A histidine sits just past the end of an alanine-rich helix on the target, a DUF4440 domain-containing protein from an Acidobacteriota bacterium. Its loop, that helix and the neighbouring strands formed the site for a 64-residue minibinder. All structures and binding outcomes here were computed; none was measured.

Target sequence: MKTFVRRGLSVAMLLAISSVAPGQEPAKKVSVSNGEDRAALEKELWDADQQWLCSSGDGPYHKDYKECIEFRNQYWTNQFFEISPEGQVQTKAQMIAAQRAAHPSPGVGPYPDDFKLMAVYGNFALATDHTRLKRQSVDGKVSEIEVRVLRMFAKENGKWRPAGAALVPIRK

Starting binder: MSDFDYEPSEEEIENFKEAKEDLKDDSAEQVQNVLDNIKGNPDFKDGGKYAIKELEKLIKEKEK

Here is the predicted structure of the unmutated complex.
Amino acid sequence: MKTFVRRGLSVAMLLAISSVAPGQEPAKKVSVSNGEDRAALEKELWDADQQWLCSSGDGPYHKDYKECIEFRNQYWTNQFFEISPEGQVQTKAQMIAAQRAAHPSPGVGPYPDDFKLMAVYGNFALATDHTRLKRQSVDGKVSEIEVRVLRMFAKENGKWRPAGAALVPIRK
Amino acid sequence: MSDFDYEPSEEEIENFKEAKEDLKDDSAEQVQNVLDNIKGNPDFKDGGKYAIKELEKLIKEKEK
């Protein structure tokens, strides 16, 4: 029993399409938003970020490894990119190719915490969080590094999608 | 980890064929970036031995 309901019913999407009515304004959204509006968006973006962390066996959105790769390919924006802790810029296509080529083993690591919405610019949002990454040296030794992550999101067709990340090592 | 005489699974071979097609128009430098993503990441099965070996071959092919 694969699918039961095609989520084709999208009344909420129709509300998002009212952009043709210019009257009710960005100014209200920008100047008077309260902690509840910001908190609700922050929660939405945190949930969006967790969904693509689907290859870990411990995660709430765990998927089979191939399903996870294909989900990321559909879920990340087409221009998604990541800056690694080592300073390498990797495009969406390069990241997907690496995952397909090397067949990820089940990785276990803490999900990011300390997620905080920093700024919203229309359909673009910036957030930060914190996590640890495992690294394996040439001799097979596994160690951890801590990173502060800048996360970028874009709203496309009424839905927030991960648009990129920069992983900055936290020095000790 | 050693990549001498490693025997890849049928799945690893198929997965790499897909990745190679994705990289057909990429330069050697761009393929090196993919290789660097795999090296040192313990989340990849068996340290990515098969993929690393095949990507090194691909880089050499593109440098010709």
């Amino acid at each position: 029993m694969k699918t039961f309901v095609r989520r084709g019913l999208s009344v909420a999407m129709l509300l998002a399409i009212s952009s043709v009515a210019p009257g009710q304004e960005p100014a209200k959204k920008v100047s008077v938003s309260n902690g509840e509006d910001r908190a609700a968006l922050e929660k939405e973006l945190w949930d969006a970020d967790q969904q693509w962390l689907c290859s870990s066996g411990d995660g709430p959105y765990h998927k089979d490894y191939k399903e996870c790769i294909e989900f990321r390919n559909q879920y990340w924006t087409n221009q998604f990119f990541e800056i690694s802790p080592e300073g390498q810029v990797q495009t969406k296509a390069q990241m997907i190719a690496a995952q397909r080529a090397a067949h990820p083993s089940p990785g276990v690591g803490p999900y990011p915490d300390d997620f905080k919405l920093m700024a919203v610019y229309g359909n673009f949002a910036l957030a930060t969080d914190h996590t640890r990454l495992k690294r394996q040296s040439v001799d097979g030794k596994v160690s951890e590094i801590e990173v502060r992550v800048l996360r970028m999101f874009a709203k496309e067709n009424g839905k927030w999608r991960p648009a990129g990340a920069a992983l900055v090592p936290i020095r000790k | 980890m050693s990549d001498f005489d490693y025997e890849p699974s049928e799945e690893e071979i198929e997965n790499f064929k897909e990745a190679k097609e994705d990289l057909k128009d990429d330069s050697a430098e761009q393929v090196q970036n993919v290789l660097d993503n795999i090296k040192g990441n313990p989340d990849f099965k068996d340290g990515g031995k098969y993929a690393i070996k095949e990507l090194e071959k691909l880089i050499k092919e593109k440098e010709k």

The binder's first helix lay against the target helix, with binder Asp22 forming a salt bridge to target Arg100. Its second helix reached target Gln90, Gln94 and Ala98, and the following loop met target His103 to Ser105 and the strand around Gln136. This binder was the first current lead, the design against which new swaps were compared.

## Design 1: K45E

With K45E, a charge reversal in the binder's loop, binding held steady, per the model. Lys45 had made a backbone hydrogen bond with target His103, whereas Glu45 only grazed target Ser105. Added packing from the binder's second helix may have offset the loss. The swap was not kept.

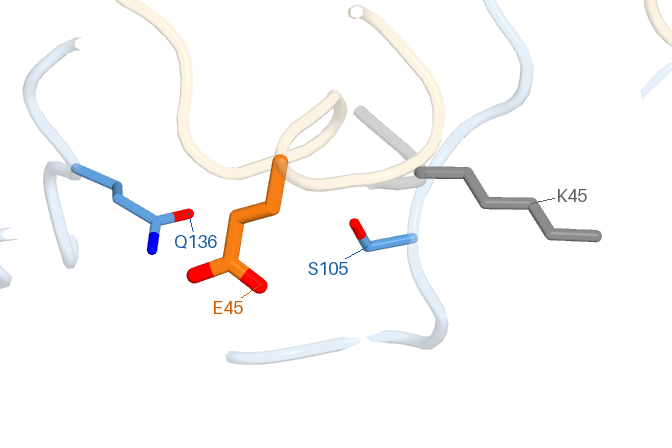
K45E near target Ser105 and Gln136, with the old binder laid onto the new pose, the old side chain gray, the new one orange and target residues blue. In every panel, a dashed line is a polar contact in that particular model; the text counts only contacts that most of the models share.

## Design 2: D43V

Under D43V, predicted affinity stayed about level, and the current lead stood. Valine lost one of this loop position's hydrogen bonds to target Ser105 but kept the one between backbones, which needs no particular side chain.

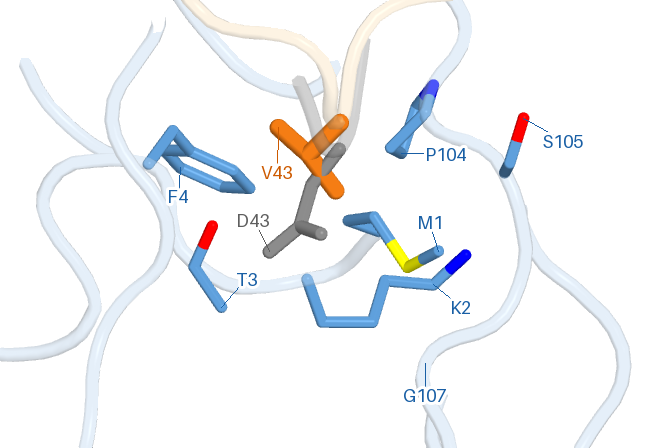
D43V with target residues including Pro104, Ser105 and Gly107.

## Design 3: E11Q

Modelled binding after E11Q remained comparable. Glu11, in the binder's first helix, had rested against target His103; the neutral glutamine only brushed it and target Lys66. Neither the charge nor that packing seemed important, and Glu11 stayed.

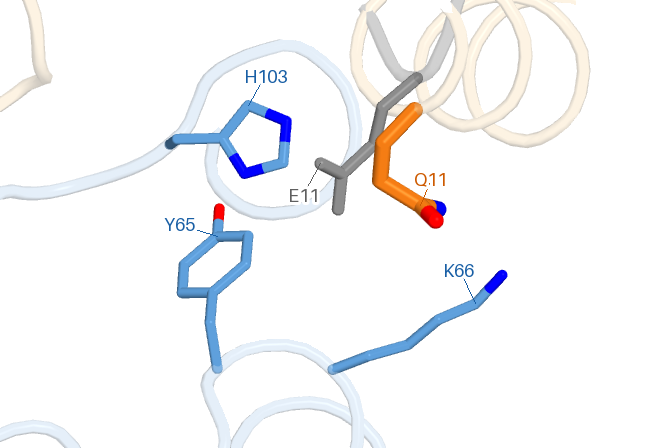
E11Q beside target Tyr65, Lys66 and His103.

## Design 4: N33D

Following N33D, the target was predicted to be bound about as well as by the current lead. Asn33, in the binder's second helix, had a backbone hydrogen bond with target Gln90. Aspartate gave this up at little apparent cost and merely skimmed target Gln88 and Gln94. It was not adopted.

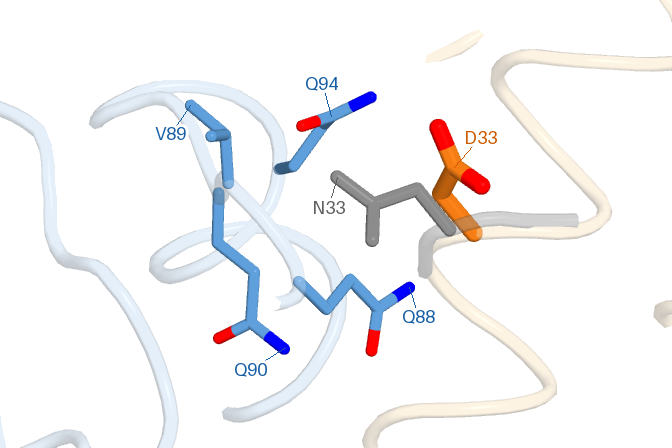
N33D with target Gln88, Val89, Gln90 and Gln94.

## Design 5: G40Q

When G40Q was tried, binding rose sharply, per the model. Gly40, at the end of the binder's second helix, had offered only a backbone hydrogen bond to target Gln136. Glutamine preserved it, packed against target Glu86 and hydrogen-bonded to target Arg135, although binder Pro42 lost its packing with Gln136. A long, neutral amide probably suited this spot because it could reach both an acidic and a basic neighbour while repelling neither. This design became the current lead.

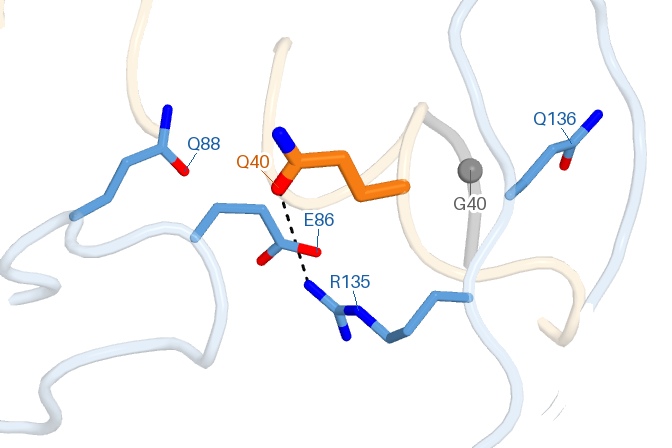
G40Q among target Glu86, Gln88, Arg135 and Gln136.

## Design 6: D26F

Under D26F, computed affinity went up. Asp26, in the loop between the binder's first two helices, had scarcely reached target Gln94. Phenylalanine lay against both Ala93 and Gln94 of the target helix. An aromatic ring can cover an alanine methyl and the carbon stem of a glutamine, which plausibly outweighed two losses: binder Glu18's salt bridge to target Arg100 and binder Ala19's contact with target Ala97. The swap was carried forward.

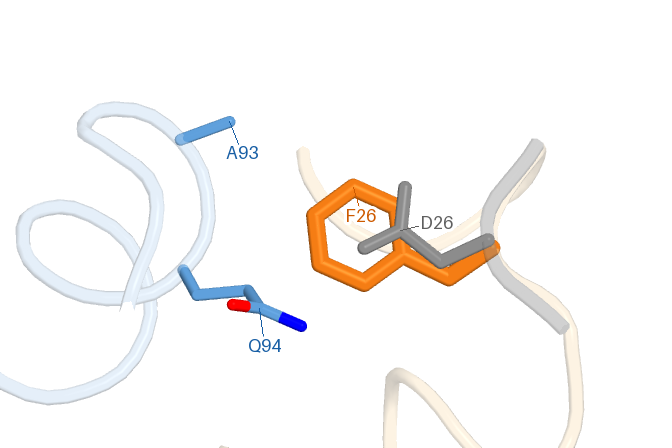
D26F next to target Ala93 and Gln94.

## Design 7: N41L

Predicted binding after N41L deteriorated badly, and the swap was dropped. Binder Asn41 had no stable contact with the target, and leucine only grazed target Arg135, while binder Phe44 slipped off target His103. These changes hardly explain so large a fall. Asparagine often supports the turn leaving a helix, so it may have been shaping the loop for its neighbours.

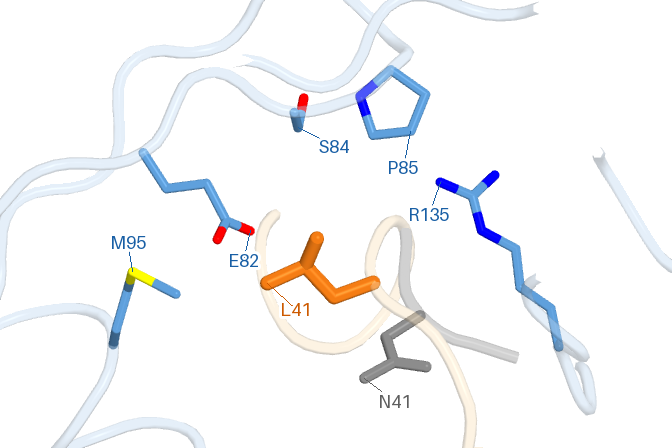
N41L near target Ser84, Pro85 and Arg135, with the old binder laid onto the new pose.

## Design 8: K45L

Following K45L, the target was expected to be held about as well as before. In the current lead, Lys45 lay at the fringe of target Ala102 and His103. Leucine packed against His103 and made a backbone hydrogen bond with it, but binder Asn33 lost its bond to target Gln90. The trade was apparently even, and Lys45 remained.

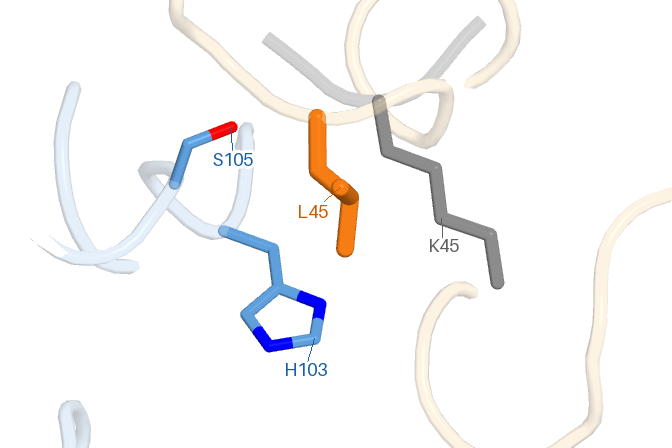
K45L with target His103 and Ser105.

## Design 9: N37H

With N37H, binding dropped steeply, per the model. Asn37, in the binder's second helix, had nestled against target Gln90 and Ala98. The variant could not be placed reliably on the target, leaving no new contacts to interpret. The larger ring may simply not have fitted between the target's strand and helix. Asn37 was retained.

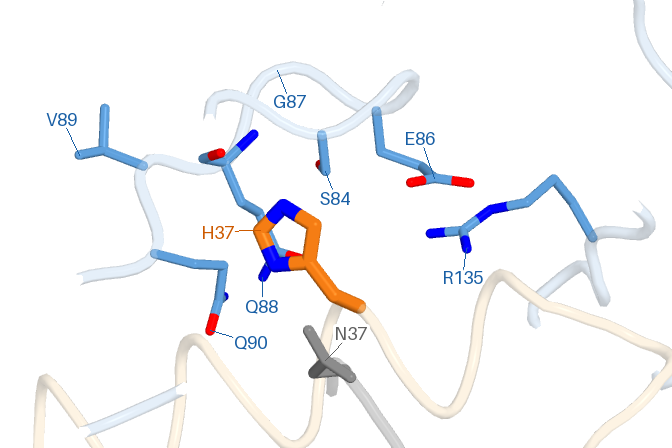
N37H near target Gln88, Gln90 and Arg135, with the variant laid onto the earlier design's pose.

## Design 10: P42Y

Under P42Y, predicted affinity went far down. Pro42, in the binder's loop, had sat against target Lys134, Arg135, Gln136 and Val142. The binder now shifted, and tyrosine met target Thr77, Gln79 and Ala163 instead. Binder Gln40 lost its backbone bond to target Gln136, and binder Phe16 and Phe44 left target Ala101 and His103, respectively. Proline's compact, rigid ring had probably helped seat the loop. The current lead stood.

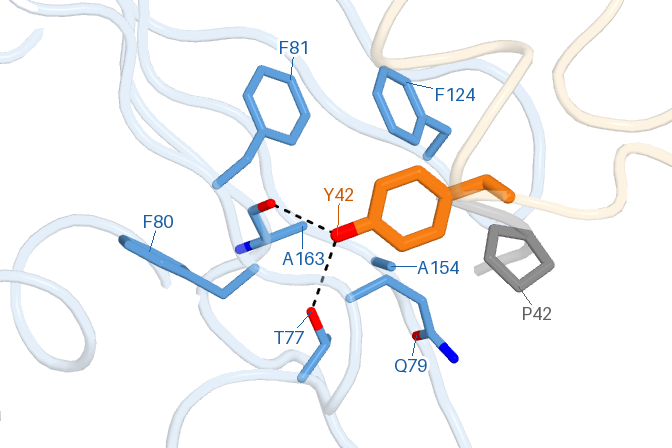
P42Y near target Thr77, Gln79 and Ala163, with the old binder laid onto the new pose.

## Design 11: F44W

Computed binding after F44W remained comparable. Tryptophan in the binder's loop covered the same target residues as phenylalanine, namely Ala102, His103 and Pro104, and binder Lys45 picked up contact with target Ser105. The bigger ring found no new partner and was not kept.

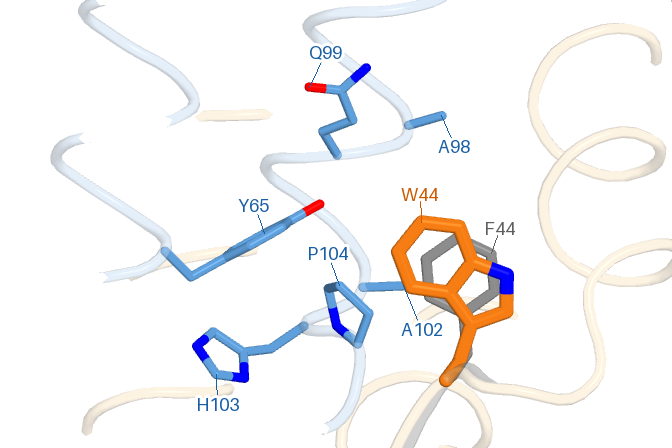
F44W with target residues including Ala102, His103 and Pro104.

## Design 12: D22K and Q40G

Following D22K and Q40G together, the target was predicted to be bound far worse than by the current lead. No trustworthy pose emerged. One swap put a positive charge where binder Asp22 had paired with target Arg100, inviting repulsion. The other removed the side chain that lay against target Glu86. Since that undid a large earlier gain, the cost of D22K alone could not be judged. Both were discarded.

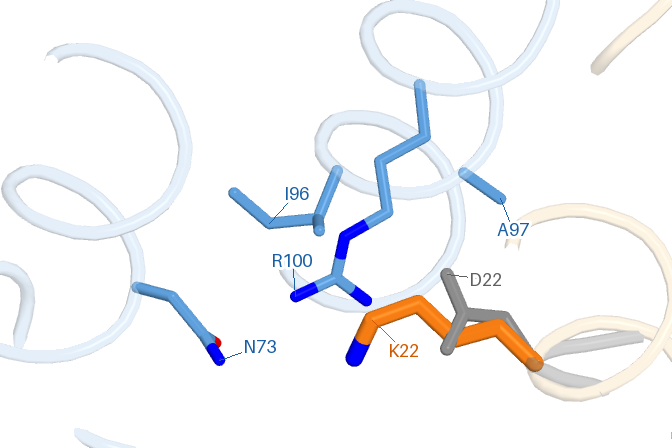
D22K near target Ile96, Ala97 and Arg100, with the variant laid onto the earlier design's pose.

## Design 13: D36S

When D36S was tried, binding held steady, per the model. Asp36, in the binder's second helix, had hydrogen-bonded to target Gln88, which the shorter serine hardly reached. Binder Phe44 meanwhile gained packing with target Ala98 and Gln99, so the bond was perhaps either minor or compensated for. Asp36 stayed.

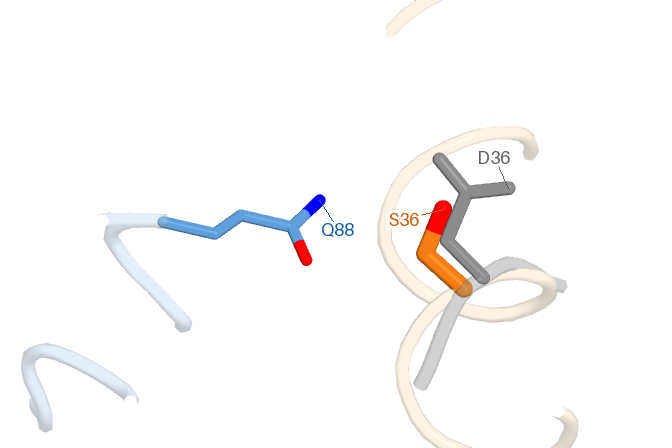
D36S beside target Gln88.

## Design 14: F44M

Under F44M, modelled affinity was essentially unchanged. Methionine kept contact with target Ala102 but let go of His103 and Pro104. Together with the tryptophan result, this suggested that the position accepted various large hydrophobic side chains, aromatic or not. The current lead kept Phe44.

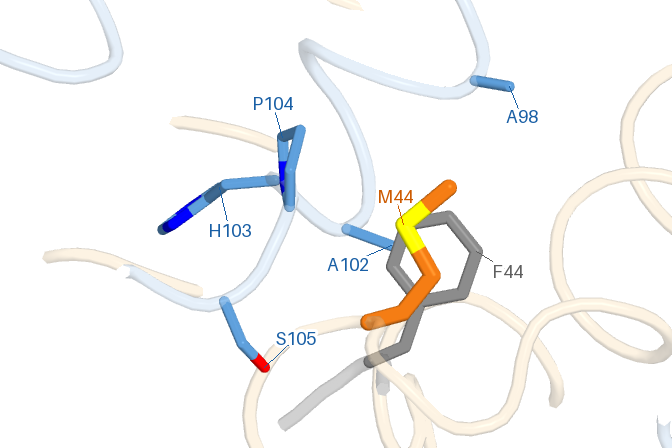
F44M with target Ala98 and Ala102 through Ser105.

## Design 15: E18S and N33V

Predicted binding after E18S and N33V improved. In the binder's first helix, Glu18 had been only marginally in touch with target Lys66 and Arg100, and serine just brushed Arg100. In the second helix, Val33 traded asparagine's backbone hydrogen bond with target Gln90 for packing across Gln88, Gln90 and Gln94. That broader fit offered a possible explanation, but neither swap was tested alone, so the credit belonged to the pair. Both entered the current lead.

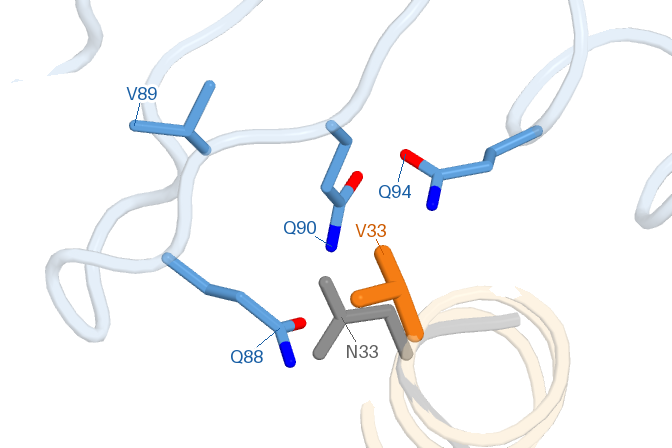
N33V among target Gln88, Val89, Gln90 and Gln94.

## Design 16: Q40K

Following Q40K, the target was expected to be bound worse than by the current lead. Lysine preserved the packing against target Glu86 and the backbone bond with target Gln136, but lost the hydrogen bond to target Arg135. Unlike glutamine, its side chain cannot accept a hydrogen bond, and its charge may have repelled the arginine. Length alone seemed insufficient, and Gln40 stayed.

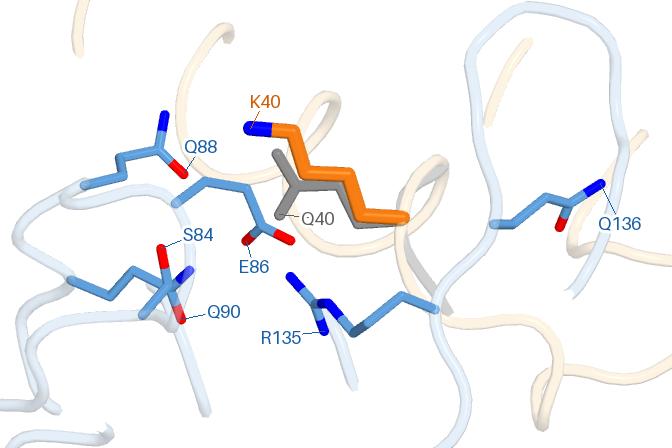
Q40K with target residues including Glu86, Arg135 and Gln136.

## Design 17: P42Y

P42Y was tried again, now alongside Ser18 and Val33, and binding dropped, per the model. In place of proline's packing against the target's strands, tyrosine made only glancing contact with target Pro104, Ser105 and Gln136. Binder Gln40 exchanged its earlier hydrogen bonds for one to target Gln90 and a backbone bond with Arg135, while binder Asp43 lost its backbone pairing with target Ser105. Tyrosine again appeared to unsettle its neighbours, and it was not kept.

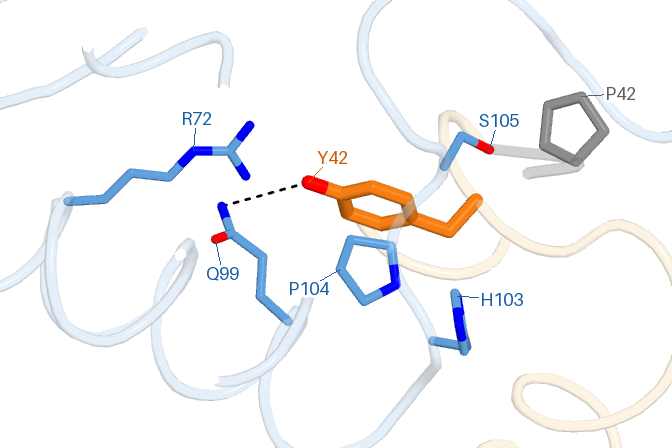
P42Y near target His103, Pro104 and Ser105, with the old binder laid onto the new pose.

## The final design

The best binder was design 15, which carried E18S, D26F, N33V and G40Q. Its predicted binding was far better than that of the starting binder, and its interface was modelled with confidence.

Final binder: MSDFDYEPSEEEIENFKSAKEDLKDFSAEQVQVVLDNIKQNPDFKDGGKYAIKELEKLIKEKEK

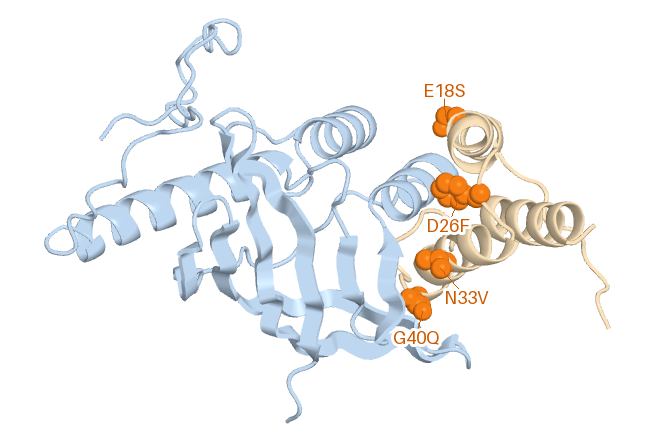
The whole final complex, with the target pale blue, the binder pale orange and the side chains that differ from the start as orange spheres.

## What this target wants

Along the target's strands, the predictions favored a long, neutral hydrogen-bonding side chain at binder position 40, where glutamine reached target Glu86 and Arg135. They also favored asparagine at binder positions 37 and 41 and a compact proline at 42. Along the target helix, they favored a hydrophobic ring at binder position 26, over target Ala93 and Gln94. Binder Val33, against the target's glutamines, was favored in combination with Ser18.

Binder Phe16, Ala19, Leu23, Val34, Ile38 and Ala51 covered the other alanines of that helix, and Asp22 paired with target Arg100, though none of these was changed on its own. Binder position 44 accepted each large hydrophobic residue tried, and swaps at 11, 36, 43 and 45 made little predicted difference.

The choices to avoid clustered where the binder's second helix turned into a loop: histidine at 37, glycine or lysine at 40, leucine at 41 and tyrosine at 42. Overall, the predictions favored preserving the shape of that corner while adding side chains that reached nearby uncovered surface on the target.